User: What is the target, and where on it does the binder sit?

Reply: The target is a probable nicotinate-nucleotide adenylyltransferase from Pseudomonadota. The site combines a helix face, a neighbouring strand and nearby loops, with hydrophobic side chains bordered by charged ones. All structures and outcomes here are predicted, and none rests on a binding measurement.

User: The target sequence is: MSDTIGIFGGAFDPLHKGHIKSIQDINEIVNFSELKIVPCNIPALKKVTVASKEERFQMLKLVFDDVENIKIDPCELEKEGISYTVKTLEDLSNKSKPNQHFSLIMGLDAFMNLTSWKNYERILELSSILVLKRPNYVLDQKYLKQFQEAITDELEEFLNSTGKIIFFTLTQLDISSTQIKKAISDGKPFEENLDQRTLNFIKDKSIYK

The starting design, a 76-residue minibinder, is: SREERLLRDLRDAKERVFAALRRGPEAAELIERELRNFRIALQRILSRYEPGSEMVEQGMENLYEVRAAVEAFRAQ

Predicted starting complex, target first:
């Protein structure tokens, strides 16, 4: 039995059906002992969020609070300043049991920019990485060569180690938080991209204009 | 072919999940085992094939059928 904790990070500004589908599918496909959703405070490589950290946390709670095996971890929200993934992994590692492993889940676009992350080599020392492929992104083979020793297509090898990278292909919805925020700003339809509970919360709080 | 074998293994694993579910709640250990076997068969496809491929489409459709069956079982 794997004792691997999946880490699904993001700004969730807003949480949308694309996030929810990916989280649900990954949770069913990979036998994580727990899947942690980790909302960031201030994203290191992206624009400052429109929704507050409390609002983004509440959006996650409305959808995931009752889902067994999934936990929303506020550890990055409880810290001042920019959220760095390496710091989160160090903190989780310091609190972990001896045989507990971490799997960082990210999209292909984030992975293709991984070498720009603060101390990204340390991330691979503390975790393995599950990369979700996307149809609109072509893998740069020169970029991948630096990771060739880490890449595996064997899930059992991935789950029992750190420093491994596995690529998974899922059916993904073509939805992004940026597209939703732009649609709202432009007065275009956006509601079908949101879970009803998230939509109601956004409207009640007038979060995006 | 390899693709035909992988899809056959996935479908067979799915059918074993359905058979275990039909035995009812007393088969809980069997259900868990067959779900694990189904996930392994699915993972072999999802880690090796590209977005939009027939292999991935078939893999995900089988997942959704299993999900629906498990949800129906739990609702009883």
């Amino acid at each position: 039995m794997s004792d691997t904790i999946g880490i699904f990070g993001g700004a969730f500004d807003p949480l949308h059906k694309g996030h929810i589908k990916s989280i649900q599918d990954i949770n069913e496909i990979v036998n994580f002992s727990e899947l942690k959703i980790v909302p960031c405070n201030i994203p290191a490589l992206k624009k400052v969020t429109v929704a507050s950290k409390e609002e983004r946390f509440q959006m996650l709670k409305l959808v995931f609070d009752d889902v067994e095996n999934i936990k929303i971890d506020p550890c990055e929200l409880e810290k001042e300043g920019i959220s760095y993934t390496v710091k989160t992994l160090e903190d989780l590692s310091n609190k972990s049991k001896p045989n507990q492993h971490f799997s960082l889940i990210m999209g292909l676009d984030a992975f293709m920019n991984l070498t720009s992350w603060k101390n990204y080599e340390r991330i691979l020392e503390l975790s393995s990485i599950l990369v979700l492929k996307r149809p609109n992104y072509v893998l740069d083979q020169k970029y991948l060569k630096q990771f060739q020793e880490a890449i595996t297509d064997e899930l059992e090898e991935f789950l029992n180690s750190t420093g491994k990278i596995i690529f998974f292909t899922l059916t993904q919805l073509d939805i992004s938080s940026t597209q939703i925020k732009k649609a709202i700003s432009d007065g275009k339809p956006f509601e079908e991209n949101l879970d009803q509970r998230t939509l109601n919360f956004i409207k009640d709080k007038s979060i995006y204009k | 072919s390899r693709e035909e074998r992988l899809l056959r293994d996935l479908r067979d694993a799915k059918e074993r999940v359905f058979a275990a579910l039909r035995r009812g709640p007393e088969a809980a250990e069997l259900i868990e085992r067959e779900l694990r076997n189904f996930r392994i068969a699915l993972q072999r496809i999802l880690s090796r094939y590209e977005p939009g491929s027939e292999m991935v489409e078939q893999g995900m459709e089988n997942l959704y059928e299993v999900r629906a069956a498990v949800e129906a079982f739990r609702a009883q």

How do they meet?

Reply: The binder uses its second and third helices and the loop between them. Its R39, L42, L46 and L63 gather around target I29, while its L46 and Y49 hydrogen-bond through their backbones to target T169. At the edges, binder E50 pairs with target K133, and binder R67 with target D25 and E28.

User: Trial 1 puts L46M and Y64E into the binder. What happens?

Reply: The prediction is about level, so the starting sequence remains the working design. M46, in the second helix, trades target I29 for F168 and keeps its backbone bond. In the third helix, Y64 hydrogen-bonds to target K21 and D25, whereas E64 forms a salt bridge with K21 but sits near the like-charged D25. Gains and costs may cancel.

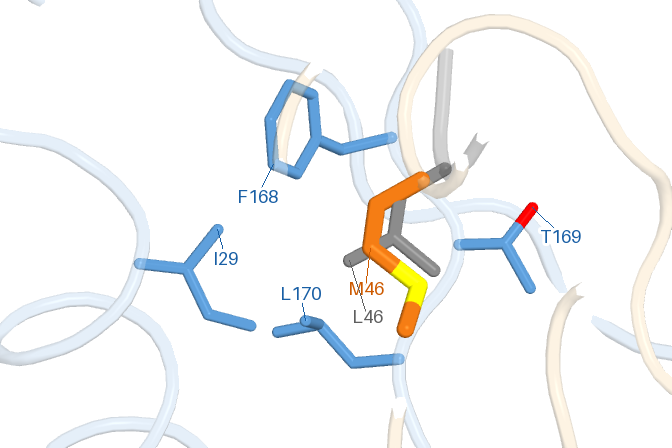
L46M is shown with target I29, F168 and T169, with the old side chain gray, the new one orange and target residues blue. Here and below, any dashes link polar atoms that lie close in one sampled model; the description keeps to bonds found in a majority of the models.

User: What about M60Y with L63M in trial 2?

Reply: The pair comes out behind in the prediction. In the third helix, M60 lies against target D25 and L170, and L63 against I29. The variant has no dependable placement, so its contacts cannot show which mutation is responsible.

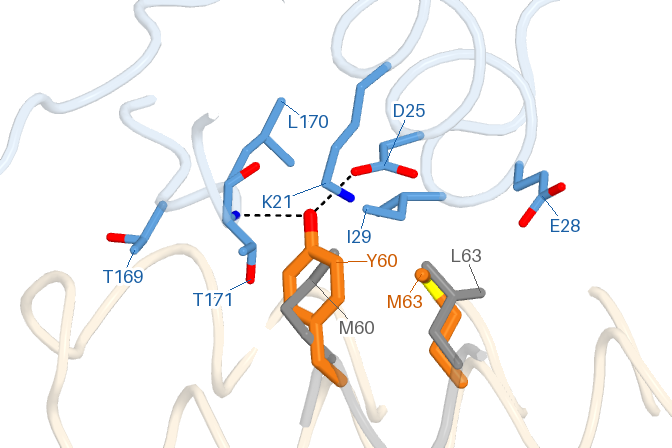
M60Y and L63M are shown with target D25, I29 and L170.

User: Trial 3 is E50I alone. How does it fare?

Reply: It is a poorer predicted binder. Isoleucine cannot make the salt bridge from this loop position to target K133, and the model no longer settles on a binding mode. The charge pair plausibly helps locate the loop.

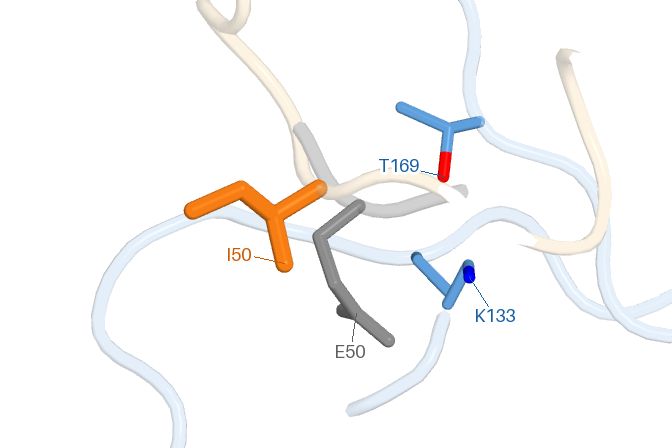
E50I is shown with target K133 and T169.

User: And Q43F with Q58E in trial 4?

Reply: The calculation favors them, and both enter the working design. Q43, in the second helix, hydrogen-bonds to the backbone of target I29 and rests on L155 and F168. F43 gives up that bond but adds target I166, suggesting that this greasy patch suits a nonpolar residue. Position 58 makes no lasting contact either way, though its neighbour E57 gains a hydrogen bond to target T171. Neither mutation is tested alone.

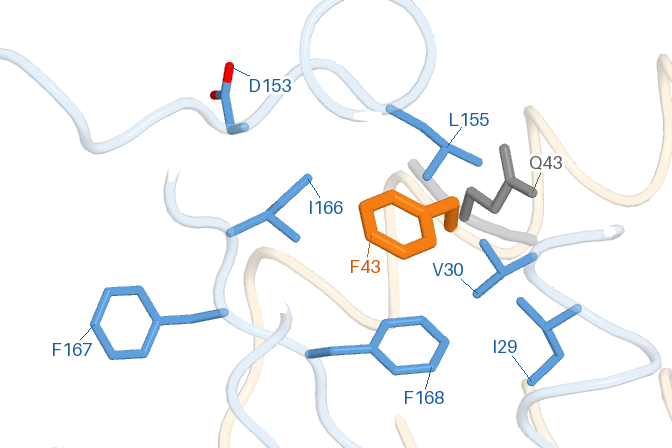
Q43F is shown with target I29, L155, I166 and F168.

User: Trial 5 makes F43M and Y49F. What is the result?

Reply: This version comes out ahead in the prediction and becomes the working design. M43 keeps target L155 and F168, leaves I166, and reaches I29 and V30. A flexible chain may fit the patch better than a rigid ring. However, loop residue 49 also loses its hydroxyl, while keeping its backbone bond to target T169, so the credit cannot be assigned.

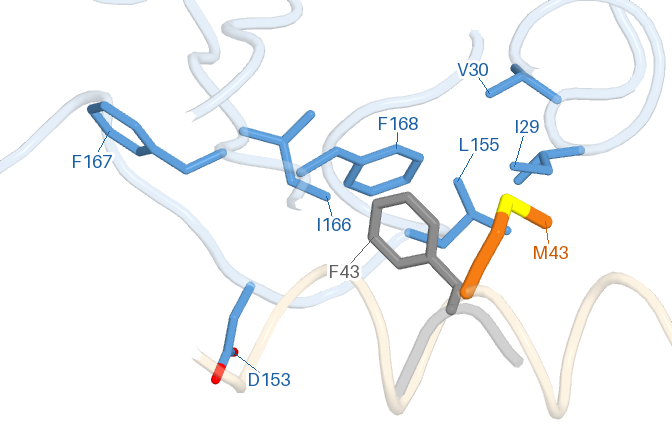
F43M is shown with target I29, V30, L155, I166 and F168.

User: How do L46D and L63I do in trial 6?

Reply: They are strongly disfavored by the calculation, which finds no reliable arrangement for the complex. Both leucines lie against target I29. Aspartate would bring a charge into those hydrophobic surroundings, and isoleucine branches closer to the helix backbone. Either could hurt.

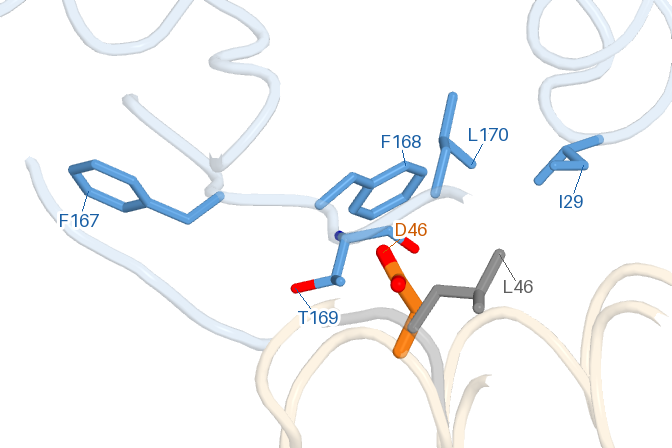
L46D, laid onto the earlier design's pose, is shown with target I29, F168 and T169.

User: Trial 7 combines S47D, F49Y and E57K. Where does it land?

Reply: It comes out far behind in the prediction, with its placement uncertain. Binder S47 hydrogen-bonds to the backbone of target D153 and touches I166 and F168. An aspartate there might be repelled by target D153 and E154. The variant also restores the hydroxyl at 49 and reverses the charge at 57, which only grazes target T171, so the cause stays open.

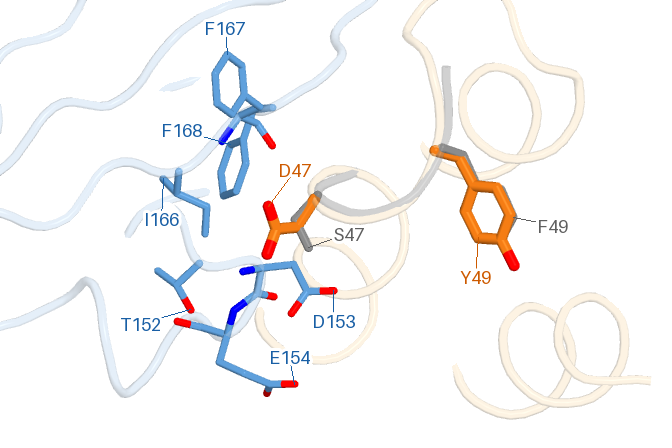
S47D and F49Y, laid onto the earlier design's pose, are shown with target D153, E154, I166 and F168.

User: What do L46M and E57Q give in trial 8?

Reply: They give a poorer predicted binder. M46 retains the backbone bond to target T169 but loses the packing against I29, and Q57 loses the faint touch on target T171. Binder R39 gains a hydrogen bond to target N31, apparently without making up the difference.

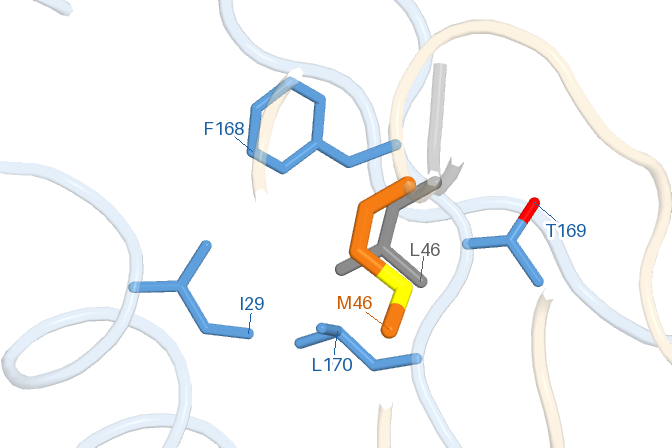
L46M is shown with target I29, F168 and T169.

User: Trial 9 pairs E50Y with L63V. How does that compare?

Reply: The calculation heavily disfavors it and leaves the docking unresolved. Tyrosine removes the salt bridge to target K133, and the shorter valine may struggle to reach target I29. The lost charge echoes E50I, but both mutations could contribute.

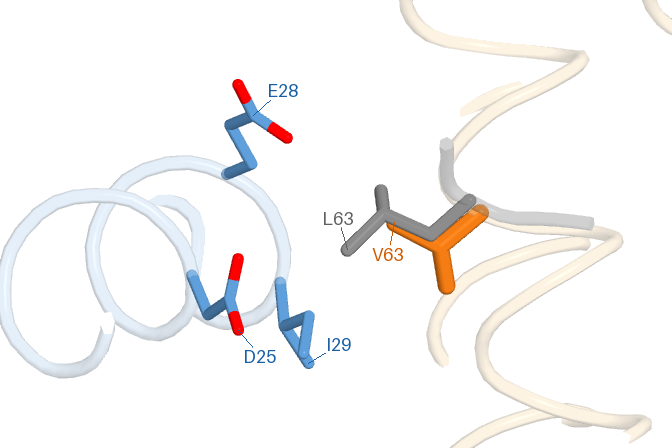
L63V is shown with target D25, E28 and I29.

User: And L46Y with E57Q in trial 10?

Reply: This is a much poorer predicted binder, with no trustworthy pose. A tyrosine ring may be too bulky where L46 meets target I29 and bonds to the T169 backbone. Since trial 8 also carries E57Q and suffers less, tyrosine seems harder to accommodate than methionine.

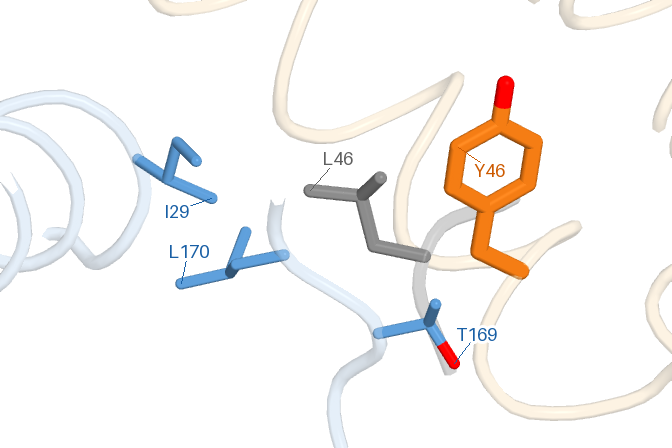
L46Y is shown with target I29, T169 and L170.

User: Trial 11 brings in L46N, E50G and R67I. What follows?

Reply: Together they come out behind in the prediction. N46 moves from target I29 to F168 and adds hydrogen bonding with T169. G50 gives up the salt bridge to target K133. I67, in the third helix, still touches target E28 but cannot pair with its charge or that of D25. The lost salt bridges may outweigh the added bonding.

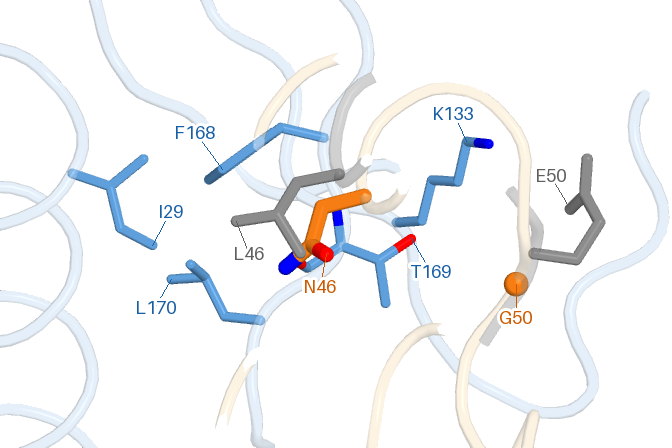
L46N and E50G are shown with target I29, K133, F168 and T169.

User: What does L46M do by itself in trial 12?

Reply: It is disfavored by the calculation. M46 exchanges target I29 for F168, while binder M60 loses target L170 and binder Y64 loses its hydrogen bond to target D25. Leucine's compact, branched shape may seat the neighbouring helix better.

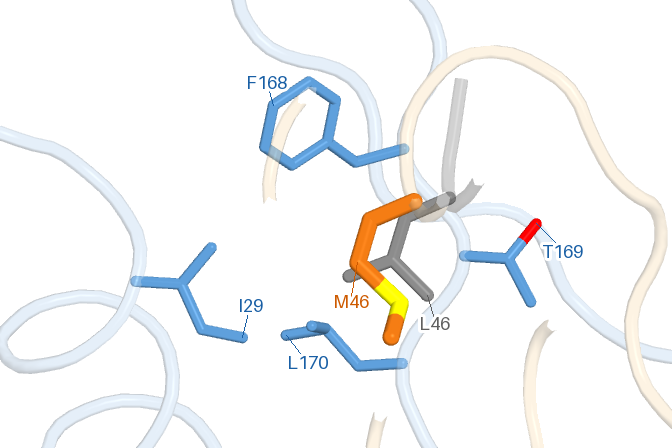
L46M is shown with target I29, F168 and L170.

User: Trial 13 is L63W. How does it do?

Reply: It is a better predicted binder, and W63 joins the working design. Leucine touches only target I29, while tryptophan covers E28 as well. The broad ring probably buries more of the target helix. The gain belongs to this mutation, and comes even though binder M60 loses contact with target D25 and L170.

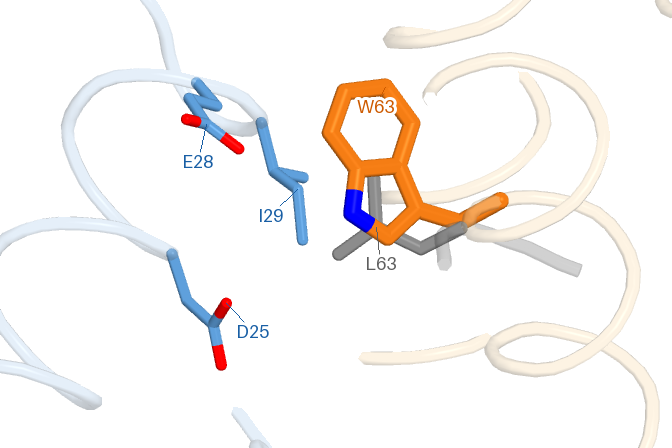
L63W is shown with target D25, E28 and I29.

User: What about R39Q, P51L and V56I in trial 14?

Reply: The set comes out behind in the prediction. Q39, in the second helix, keeps the bond to target E28's backbone and the contact with I29, but loses N31. In the loop, P51 rests on target K133, P135 and T169, whereas L51 touches T169 and T171. I56 meets target T169 just as valine does. The lost contacts may matter, as may binder E71 coming near the like-charged target E28.

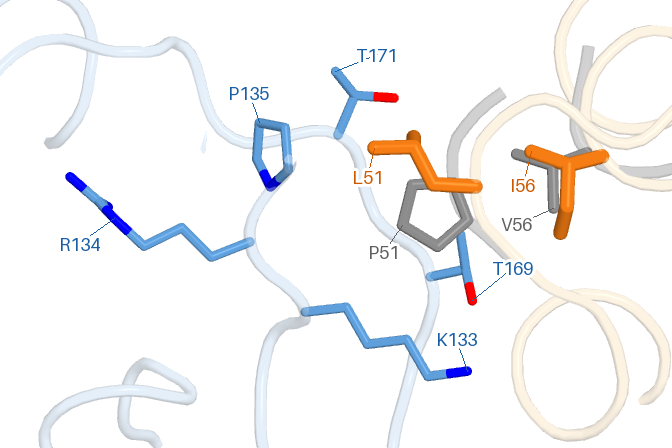
P51L and V56I are shown with target K133, P135, T169 and T171.

User: Trial 15 tries P51V and M60W. What is predicted?

Reply: The variant is a far poorer predicted binder. V51 keeps target P135 and T169 but loses K133. W60 adds target D25 and L170 to the I29 contact that methionine has. These contacts hardly explain so large a drop, though removing proline might unsettle the loop.

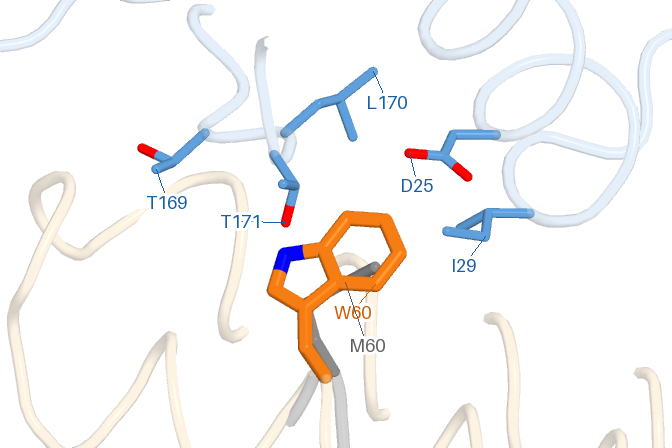
M60W is shown with target D25, I29 and L170.

User: And P51V, G52D and M60W in trial 16?

Reply: This combination is favored by the calculation and becomes the working design. The binder shifts on the target. W60 now spans target D25, I29, F168 and T171 and hydrogen-bonds to the backbone of T169, while V51 touches only T169. Binder R36 gains a salt bridge to target E156 as R44 loses its own.

Only G52D separates this from trial 15, so it makes the difference in this background, despite having no persistent target contact. Replacing a flexible glycine may reshape the loop and let the tryptophan seat differently.

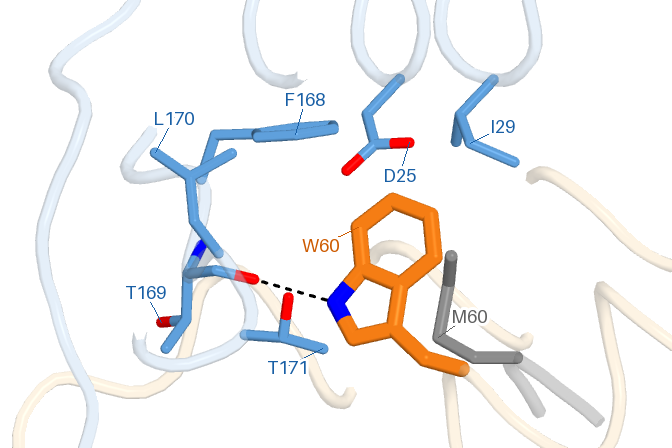
M60W is shown with target D25, I29, F168, T169 and T171.

User: Trial 17 makes R39S and L46M. How does it turn out?

Reply: It comes out behind in the prediction. S39 hydrogen-bonds to the backbone of target I29, but loses arginine's bond to E28 and its packing on I29 and N31. M46 makes the same contacts with target F168 and T169 that leucine now does. The shortened side chain at 39 is a plausible cause, though L46M has its own cost in trial 12.

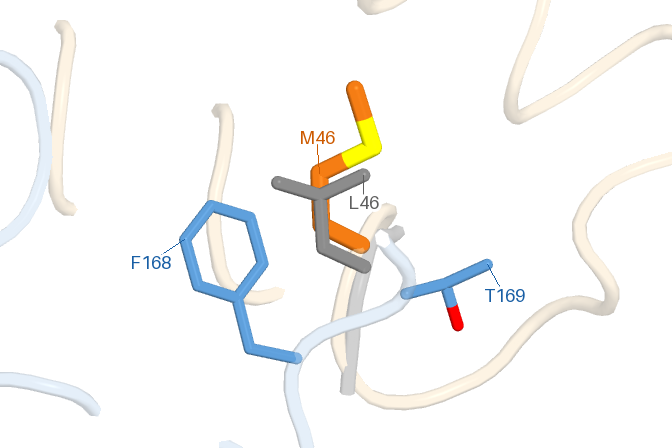
L46M is shown with target F168 and T169.

User: Which design is best overall?

Reply: The design from trial 16 is best, and it is a far better predicted binder than the start, with a confidently modelled interface. It carries Q43M, Y49F, P51V, G52D, Q58E, M60W and L63W.

Its sequence is: SREERLLRDLRDAKERVFAALRRGPEAAELIERELRNFRIALMRILSRFEVDSEMVEEGWENWYEVRAAVEAFRAQ

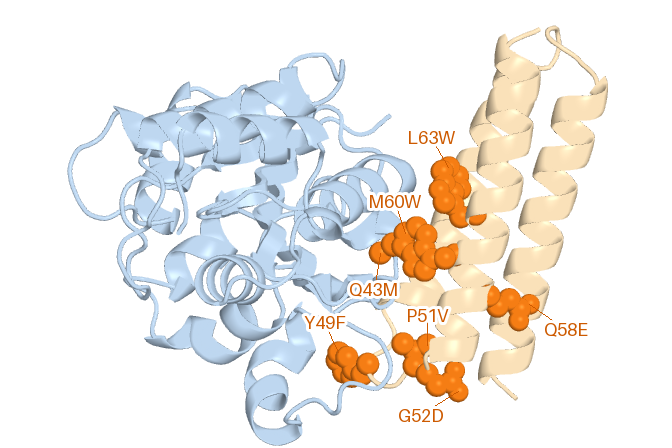
The whole final complex is shown with the target pale blue, the binder pale orange and the side chains that differ from the start as orange spheres.

User: What does this target want from a binder?

Reply: The predictions favor hydrophobic cover over target I29 and F168, alongside backbone bonds to T169. On the binder, that means methionine at 43, leucine at 42 and 46, and tryptophan at 63. Tryptophan at 60 with valine at 51 is favored only in the company of D52. In the final model, binder F49 also nestles against target L139, L144, I151 and F167.

Around this core, the favored design meets acidic target residues with arginines: R2 with D153, R36 with E156, R44 with E154 and R67 with E28. Binder R39 reaches the backbone of target E28, and Y64 bonds to target K21.

The predictions argue against replacing binder L46, and against removing E50, although its salt bridge is absent from the final model. With less certainty, since these mutations come in groups, they also discourage an acid at 47, shorter side chains at 39, and isoleucine, valine or methionine at 63.